Designing a nanobody against Enterobacter single-stranded DNA-binding protein

The surface that concerns us is a stretch of beta strands and adjoining loops on the single-stranded DNA-binding protein of Enterobacter, where greasy side chains lie among charged and polar ones. Our binder is a 118-residue nanobody.

The target sequence: MSINVICASGNIGKDAEQRWTNNQKCVASFSLPVRQGYGEREKTSWVKCILFGAKAEKLPQYLTKGTKVTVTGEFVMEEWTDQNGGKRSQPVIIVIDIDFGSSGNKQSAQQQPEPDFDSTIPF

The starting nanobody: EVQLVESGGRLVRTGGSLRLSCAASGSVSAILAMGWFRQAPGKEREVVALIYYRSPDTWHADFVKGRFTISRDNAKNTVYLQMNSLKPEDTAVYYCAAELLVSGRQYWGQGTQVTVSS

In silico complex, binder last:
Amino acid sequence: MSINVICASGNIGKDAEQRWTNNQKCVASFSLPVRQGYGEREKTSWVKCILFGAKAEKLPQYLTKGTKVTVTGEFVMEEWTDQNGGKRSQPVIIVIDIDFGSSGNKQSAQQQPEPDFDSTIPF
Amino acid sequence: EVQLVESGGRLVRTGGSLRLSCAASGSVSAILAMGWFRQAPGKEREVVALIYYRSPDTWHADFVKGRFTISRDNAKNTVYLQMNSLKPEDTAVYYCAAELLVSGRQYWGQGTQVTVSS
């Protein structure tokens, strides 16, 4: 019974991905670059956004590279040990609500490099 | 990282019942789903039942529907498989698995042997 709410906006860096967990439930994900600061001090934090259920089935067709979105949801840090024994973590938003902004039809300026993507795991 | 430990596998008679347990530890807050899989000698591993952490949904394979029930105890980070009306065909090593939210990384337990005798 604790408060956990995060709200973030950004232009999606690449098209959202869908997967079905054993063909039973749809999960969709996309990486959201969240900017902080201004000018030369501007930093980009990459956050993985996760959709479930009907949103994960219907929305990926609209979650394309350059699309501006605002999400609200719960914050979670996903942690794992990589193949070399190193501890890794990744910030995640479990999306509750999402609002679409204008299309990112303008030249998609290369955002700061996206962090490591997950390893391929058959499931 | 998630560690999974199964327990409860043993020898039972046809028609008997058994409950398997899978205790999860480590980075459990990032789990999307957990499940039970089984592998009989000389056969491929197959999914038995799944339980999801971000919805009330469960799923059971047709070959166990009505006989096996997956459930969980959030306070203990433990998932159960209640196995009723057991048949010799259910003899296998049963594995617990977890899938993470974002990466889809999967973690597997060591397995627990279930043997159903005539």

Every structure and every effect on binding here comes from computation, with nothing measured. Numbering runs sequentially along each chain, following no antibody scheme. All swaps are in the binder, and each mutant is made from and compared with the best design so far, the parent.

We begin with L101R in CDR3. The starting design cannot be placed reliably on the target, so the leucine's contacts are unknown. Is this mutant a weaker or stronger partner? Weaker, the prediction says. It cannot be placed either, so no contact explains the result, and we keep leucine.

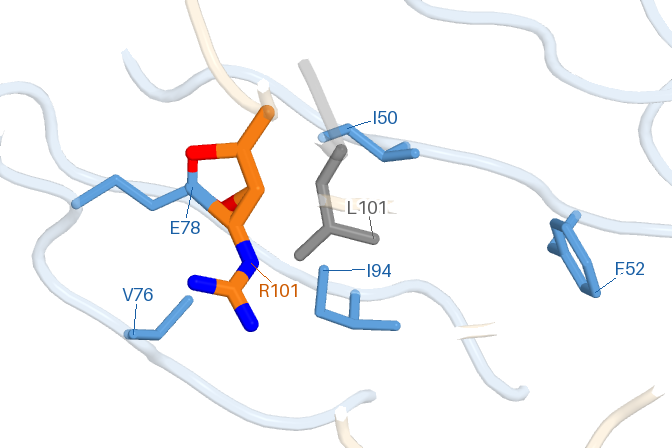
L101R beside target I50, F52, V76, E78 and I94, with the old side chain gray, the new one orange and target residues blue. Here and below, any dashes link polar atoms that lie close in one sampled model; the description keeps to bonds found in a majority of the models.

R54Y changes a CDR2 arginine whose contacts are likewise unknown. Which way does affinity move? Upward, by prediction. The binder now takes a definite position, with Y54 against target F52 and I94. An aromatic ring probably suits that hydrophobic patch better than a charge does. This mutant becomes the parent.

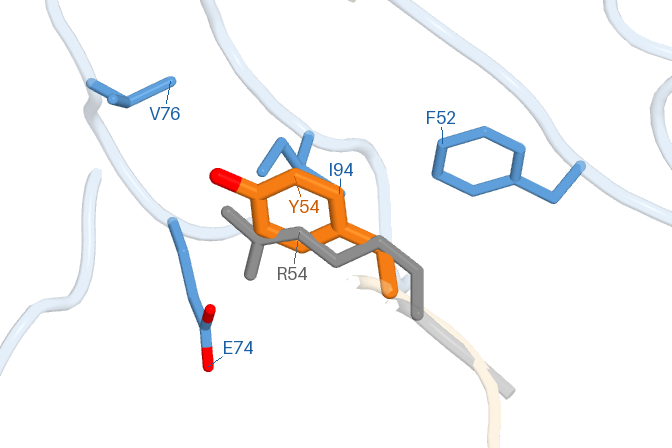
R54Y with target F52, E74, V76 and I94.

Take S55T in CDR2 with G104L in CDR3, where neither old residue keeps steady contact with the target. Should this mutant bind worse than the parent? No, it is expected to bind better. T55 meets target F52, L104 meets target R19, and binder E1 hydrogen-bonds to the backbone of target T81. Meanwhile binder D57 loses its salt bridge to target K25, and binder L101 leaves target I50 and F52. The added packing may outweigh those losses, though neither swap can claim the credit alone. We carry both forward.

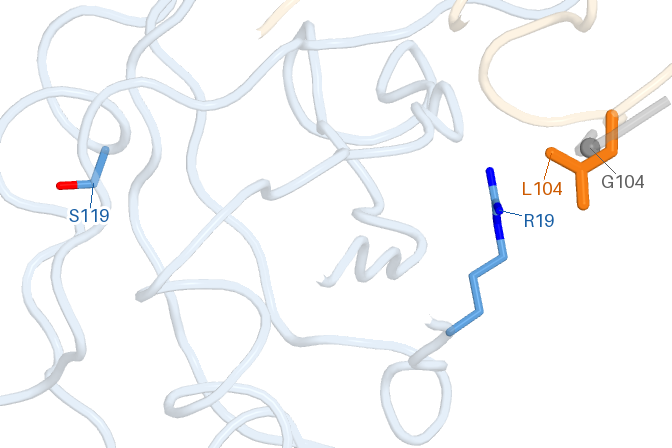
G104L with target R19 and S119.

Y52L replaces a CDR2 tyrosine that rests on target T21 and N23. Does binding improve? No, predicted binding is on a par. L52 only grazes target T21 and K25, while binder L32 picks up target V27. The ring seems dispensable, or its loss is offset. The parent stays.

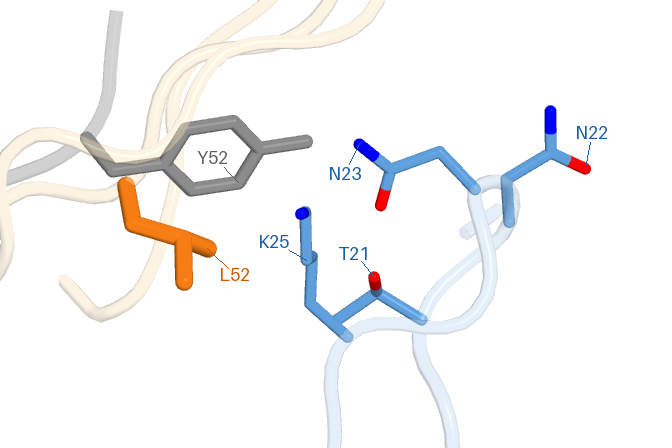
Y52L with target T21, N22, N23 and K25.

A30I enlarges a CDR1 alanine lying against target E78. Is this a weaker or stronger partner? Weaker, as modelled. I30 still touches E78 and the salt bridge from binder D57 to target K25 returns, but binder L50 and Y52 lose target N22 and T21, respectively. Perhaps the bulk nudges CDR2 out of place. We keep alanine.

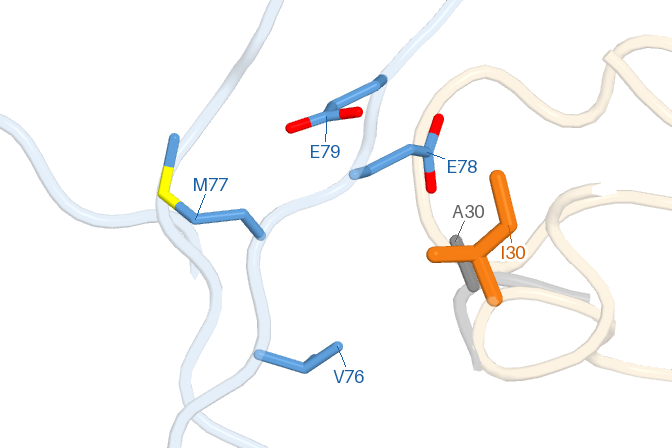
A30I with target V76, M77, E78 and E79.

Now combine Y52T with E99T in CDR3. The tyrosine touches target T21 and N23, and the glutamate forms a salt bridge with target R19. Where does affinity go? Steeply downward, the computation says, and the mutant has no dependable placement. Losing the charge pair is a plausible cause, but we cannot separate the swaps. Neither is kept.

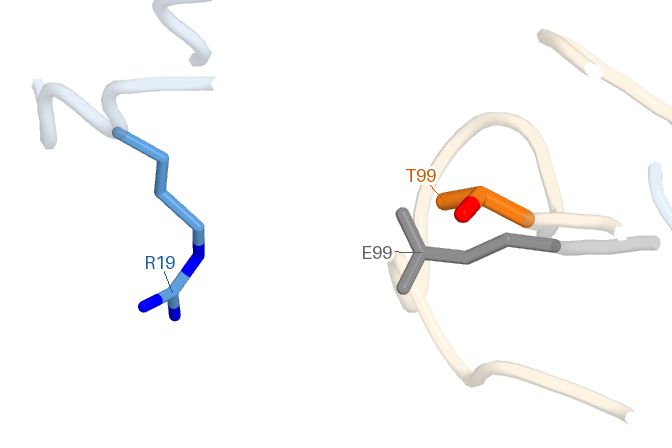
E99T with target R19.

Consider W59N with E99D. The CDR2 tryptophan lies on target N22 and N23, and E99 pairs with target R19. Should we expect worse binding than the parent's? Yes, far worse by prediction, with no trustworthy arrangement to inspect. Both side chains shrink and may fall short of their partners, so the parent stands.

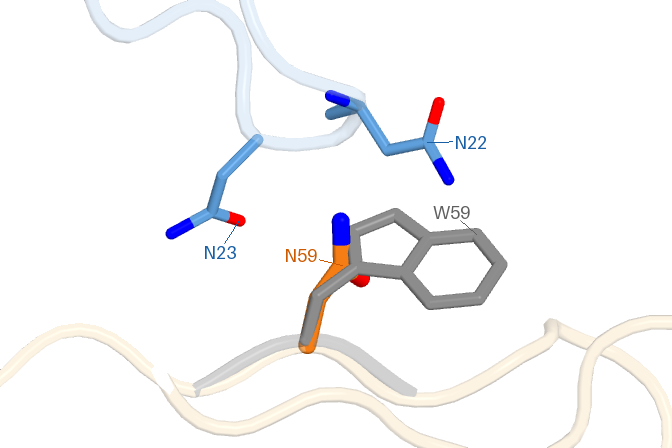
W59N with target N22 and N23, the mutant laid onto the parent's pose.

Y52D puts an acid where tyrosine meets target T21 and N23, while L104G removes the leucine that touches target R19. Is binding improved? No, predicted binding declines sharply, and the binder's position becomes uncertain. Lost packing at either site could be responsible, as could the cost of burying a charge. We discard both.

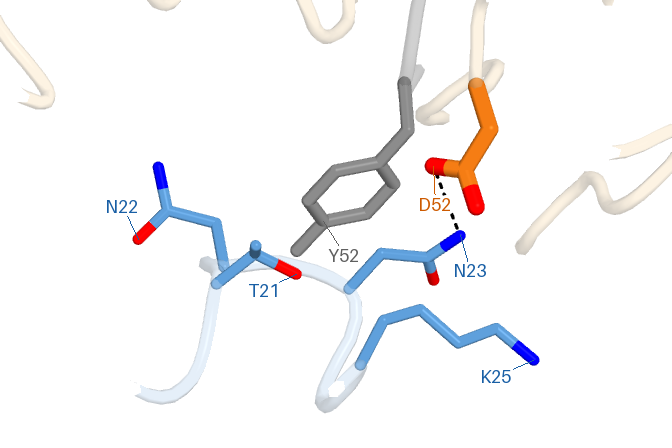
Y52D with target T21, N22, N23 and K25.

What about E99D alone, which shortens the side chain paired with target R19 by one carbon: weaker or stronger? Much weaker, the prediction says, and the complex cannot be modelled with confidence. Charge is preserved, so the salt bridge probably depends on glutamate's reach. This swap could also account for the earlier fall with W59N, leaving the tryptophan's importance open. E99 stays.

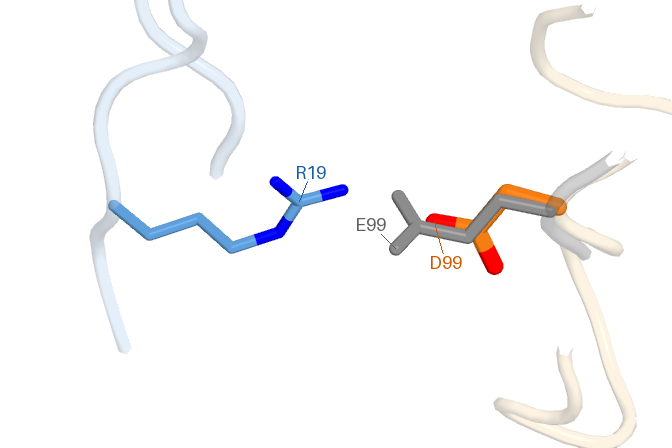
E99D with target R19, the mutant laid onto the parent's pose.

S103T and L104I alter neighbors in CDR3. The serine hydrogen-bonds to target E78 through both backbone and side chain, and the leucine leans on target R19. Which way does affinity shift? Downward, by prediction, with no reliable contacts to read. Both new residues branch close to the backbone, and either might disturb the loop's fit. We keep neither.

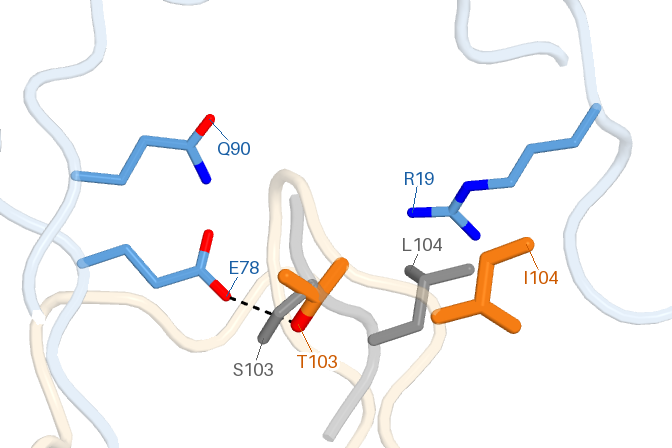
S103T and L104I with target R19, E78 and Q90.

Next is A30D with Y54F. The alanine touches target E78, and the tyrosine covers target F52 and I94. Should this mutant bind worse? Yes, it is expected to bind far worse, and it finds no convincing position. An aspartate beside target E78 invites repulsion, although the missing tyrosine hydroxyl may matter too. The parent is unchanged.

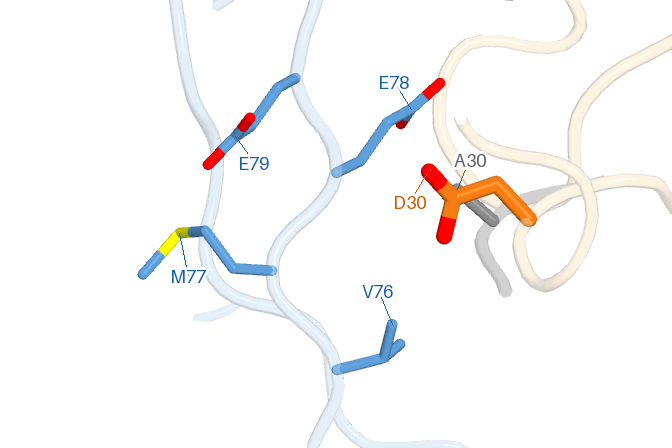
A30D with target V76, M77, E78 and E79.

T58Y and L100Y bring in two tyrosines. T58 in CDR2 just brushes target N23, and L100 in CDR3 sits against target E78. Does binding improve on the parent's? No, modelled binding declines. Y58 makes no lasting contact, Y100 still meets E78, and binder L50 loses target N22. The rings seem to add bulk without finding new partners, and we drop both.

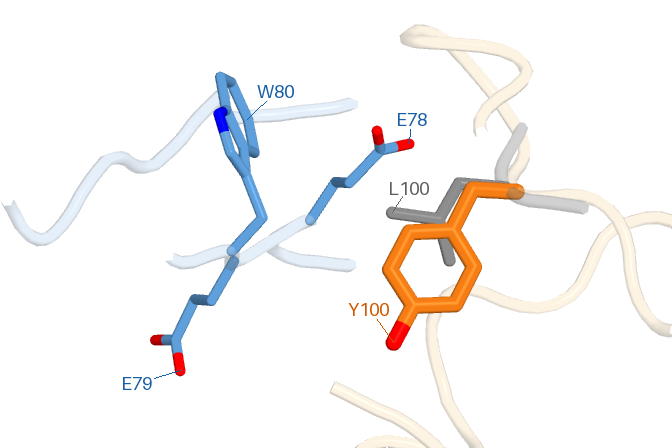
L100Y with target E78, E79 and W80.

Suppose we pair A30F, at the alanine against target E78, with T58H, at the threonine skimming target N23. Weaker partner or stronger? Far weaker, as computed, and too uncertain in placement to show contacts. Crowding at position 30 would fit what isoleucine does there, but the histidine may contribute. Neither goes forward.

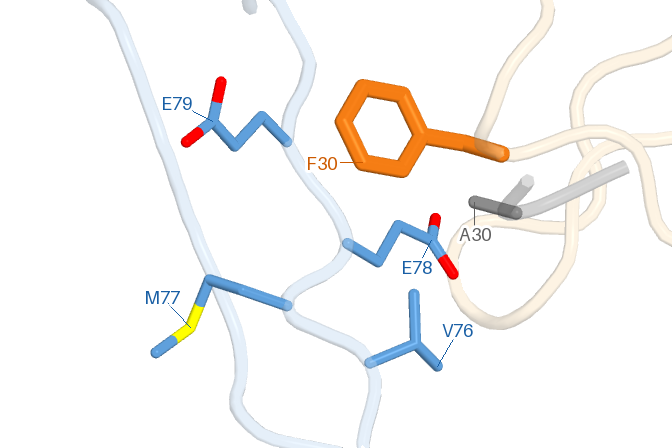
A30F with target V76, M77, E78 and E79.

V102S makes a CDR3 position polar. The valine nestles against target K48, I50 and V92, and its backbone hydrogen-bonds to target E78. In which direction does affinity move? Neither; predicted affinity is about the same. Serine keeps K48 and the backbone bond, gives up I50 and V92, and adds a hydrogen bond to E78. That bond may repay the lost packing. The parent keeps valine.

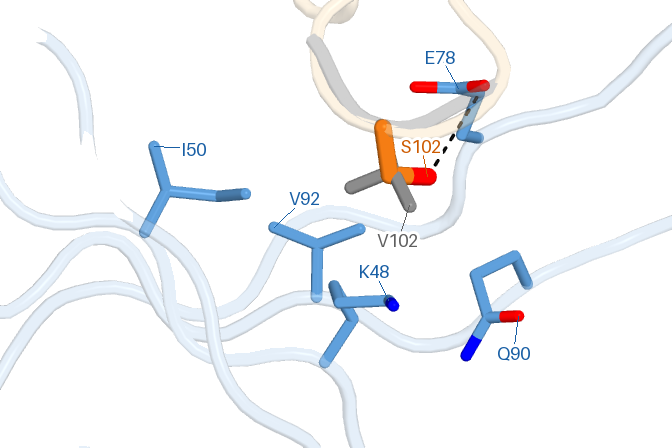
V102S with target K48, I50, E78, Q90 and V92, the parent laid onto the mutant's pose.

Now try A30S with R105P. The alanine touches target E78, while the CDR3 arginine lies along target W80 and hydrogen-bonds to the backbone of target T81. Should binding be worse? Yes, much worse by prediction, with no credible placement. Proline cannot reproduce arginine's contacts and restricts the backbone, which makes it a suspect, but the serine is not cleared. We leave both behind.

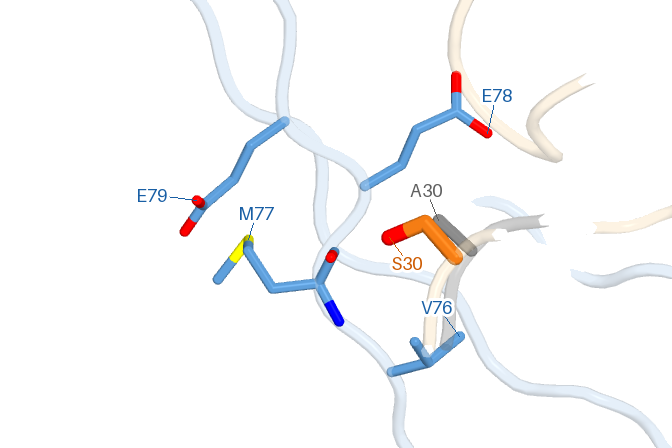
A30S with target V76, M77, E78 and E79, the mutant laid onto the parent's pose.

Y52M returns us to the tyrosine on target T21 and N23. Does binding improve? Yes, predicted binding improves. M52 reaches target F52, and binder D57 regains its salt bridge with target K25. Since leucine only matches tyrosine here, the gain may come from methionine's flexible, unbranched reach more than from greasiness alone. This is our new parent.

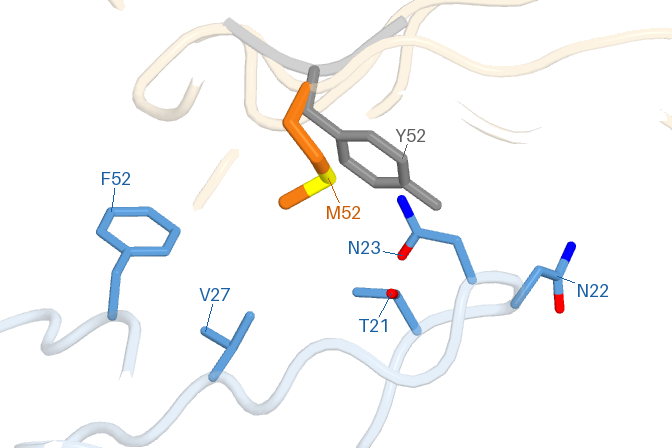
Y52M with target T21, N22, N23, V27 and F52.

A33E changes a CDR1 alanine with no regular target contact, and R105Q changes the arginine resting on target W80. Is this mutant a weaker or stronger partner? Stronger, the prediction says. E33 hydrogen-bonds to target N23 and Q105 stays on W80, although binder L104 lets go of target R19. The new bond may help, and W80 seems not to need a charged neighbor, but the swaps are not tested apart. We keep both.

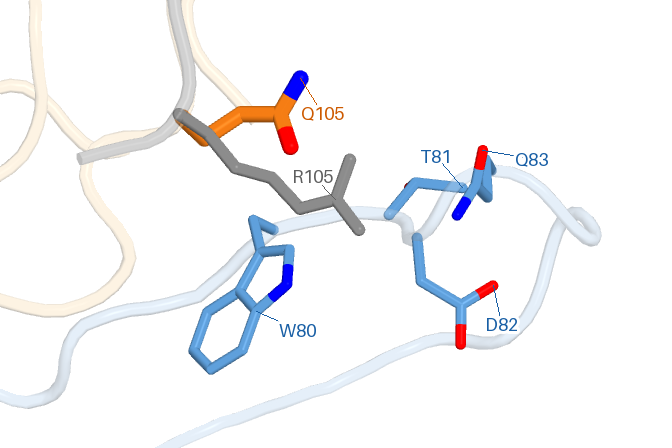
R105Q with target W80, T81, D82 and Q83.

That mutant is the best design overall, carrying A33E, Y52M, R54Y, S55T, G104L and R105Q. It is predicted to bind far better than the start, with moderate confidence in its modelled interface.

Its sequence: EVQLVESGGRLVRTGGSLRLSCAASGSVSAILEMGWFRQAPGKEREVVALIMYYTPDTWHADFVKGRFTISRDNAKNTVYLQMNSLKPEDTAVYYCAAELLVSLQQYWGQGTQVTVSS

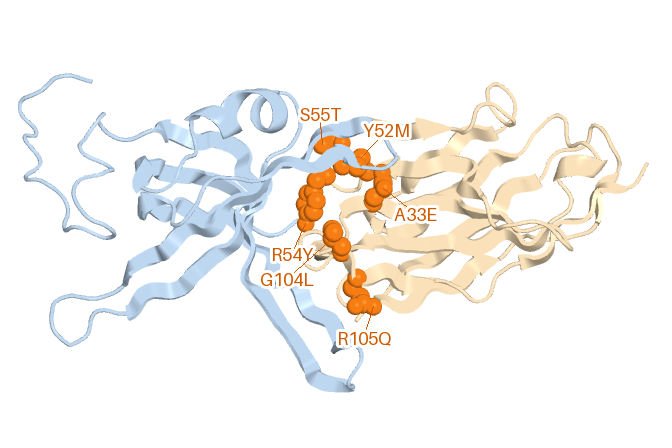
The whole final complex, with the target pale blue, the binder pale orange and side chains that differ from the start as orange spheres.

So what does this target want? At its hydrophobic patch, F52 and I94, the predictions favor uncharged side chains with packing surface: tyrosine at binder position 54 and methionine at 52, accompanied by L32, T55 and L101. At target E78 they favor a CDR3 whose backbone hydrogen-bonds through positions 101 to 103, with valine or serine acceptable at 102 and with S103 and Q105 against target W80. Binder E1 adds hydrogen bonds to target E79 and T81. Around target N22 and N23, the favored design packs with L50 and W59 and offers a hydrogen bond from E33, while its D57 pairs with target K25.

The predictions also favor keeping glutamate at binder position 99, although its salt bridge to target R19 is not among the final design's contacts, and keeping a small alanine at 30. They argue against arginine at 54 or 101, aspartate at 99 and isoleucine at 30. More tentatively, because the evidence comes from paired swaps, they discourage other replacements at 30, small polar residues at 52, rings at 58 or 100, branching near the backbone at 103 and 104, and proline at 105.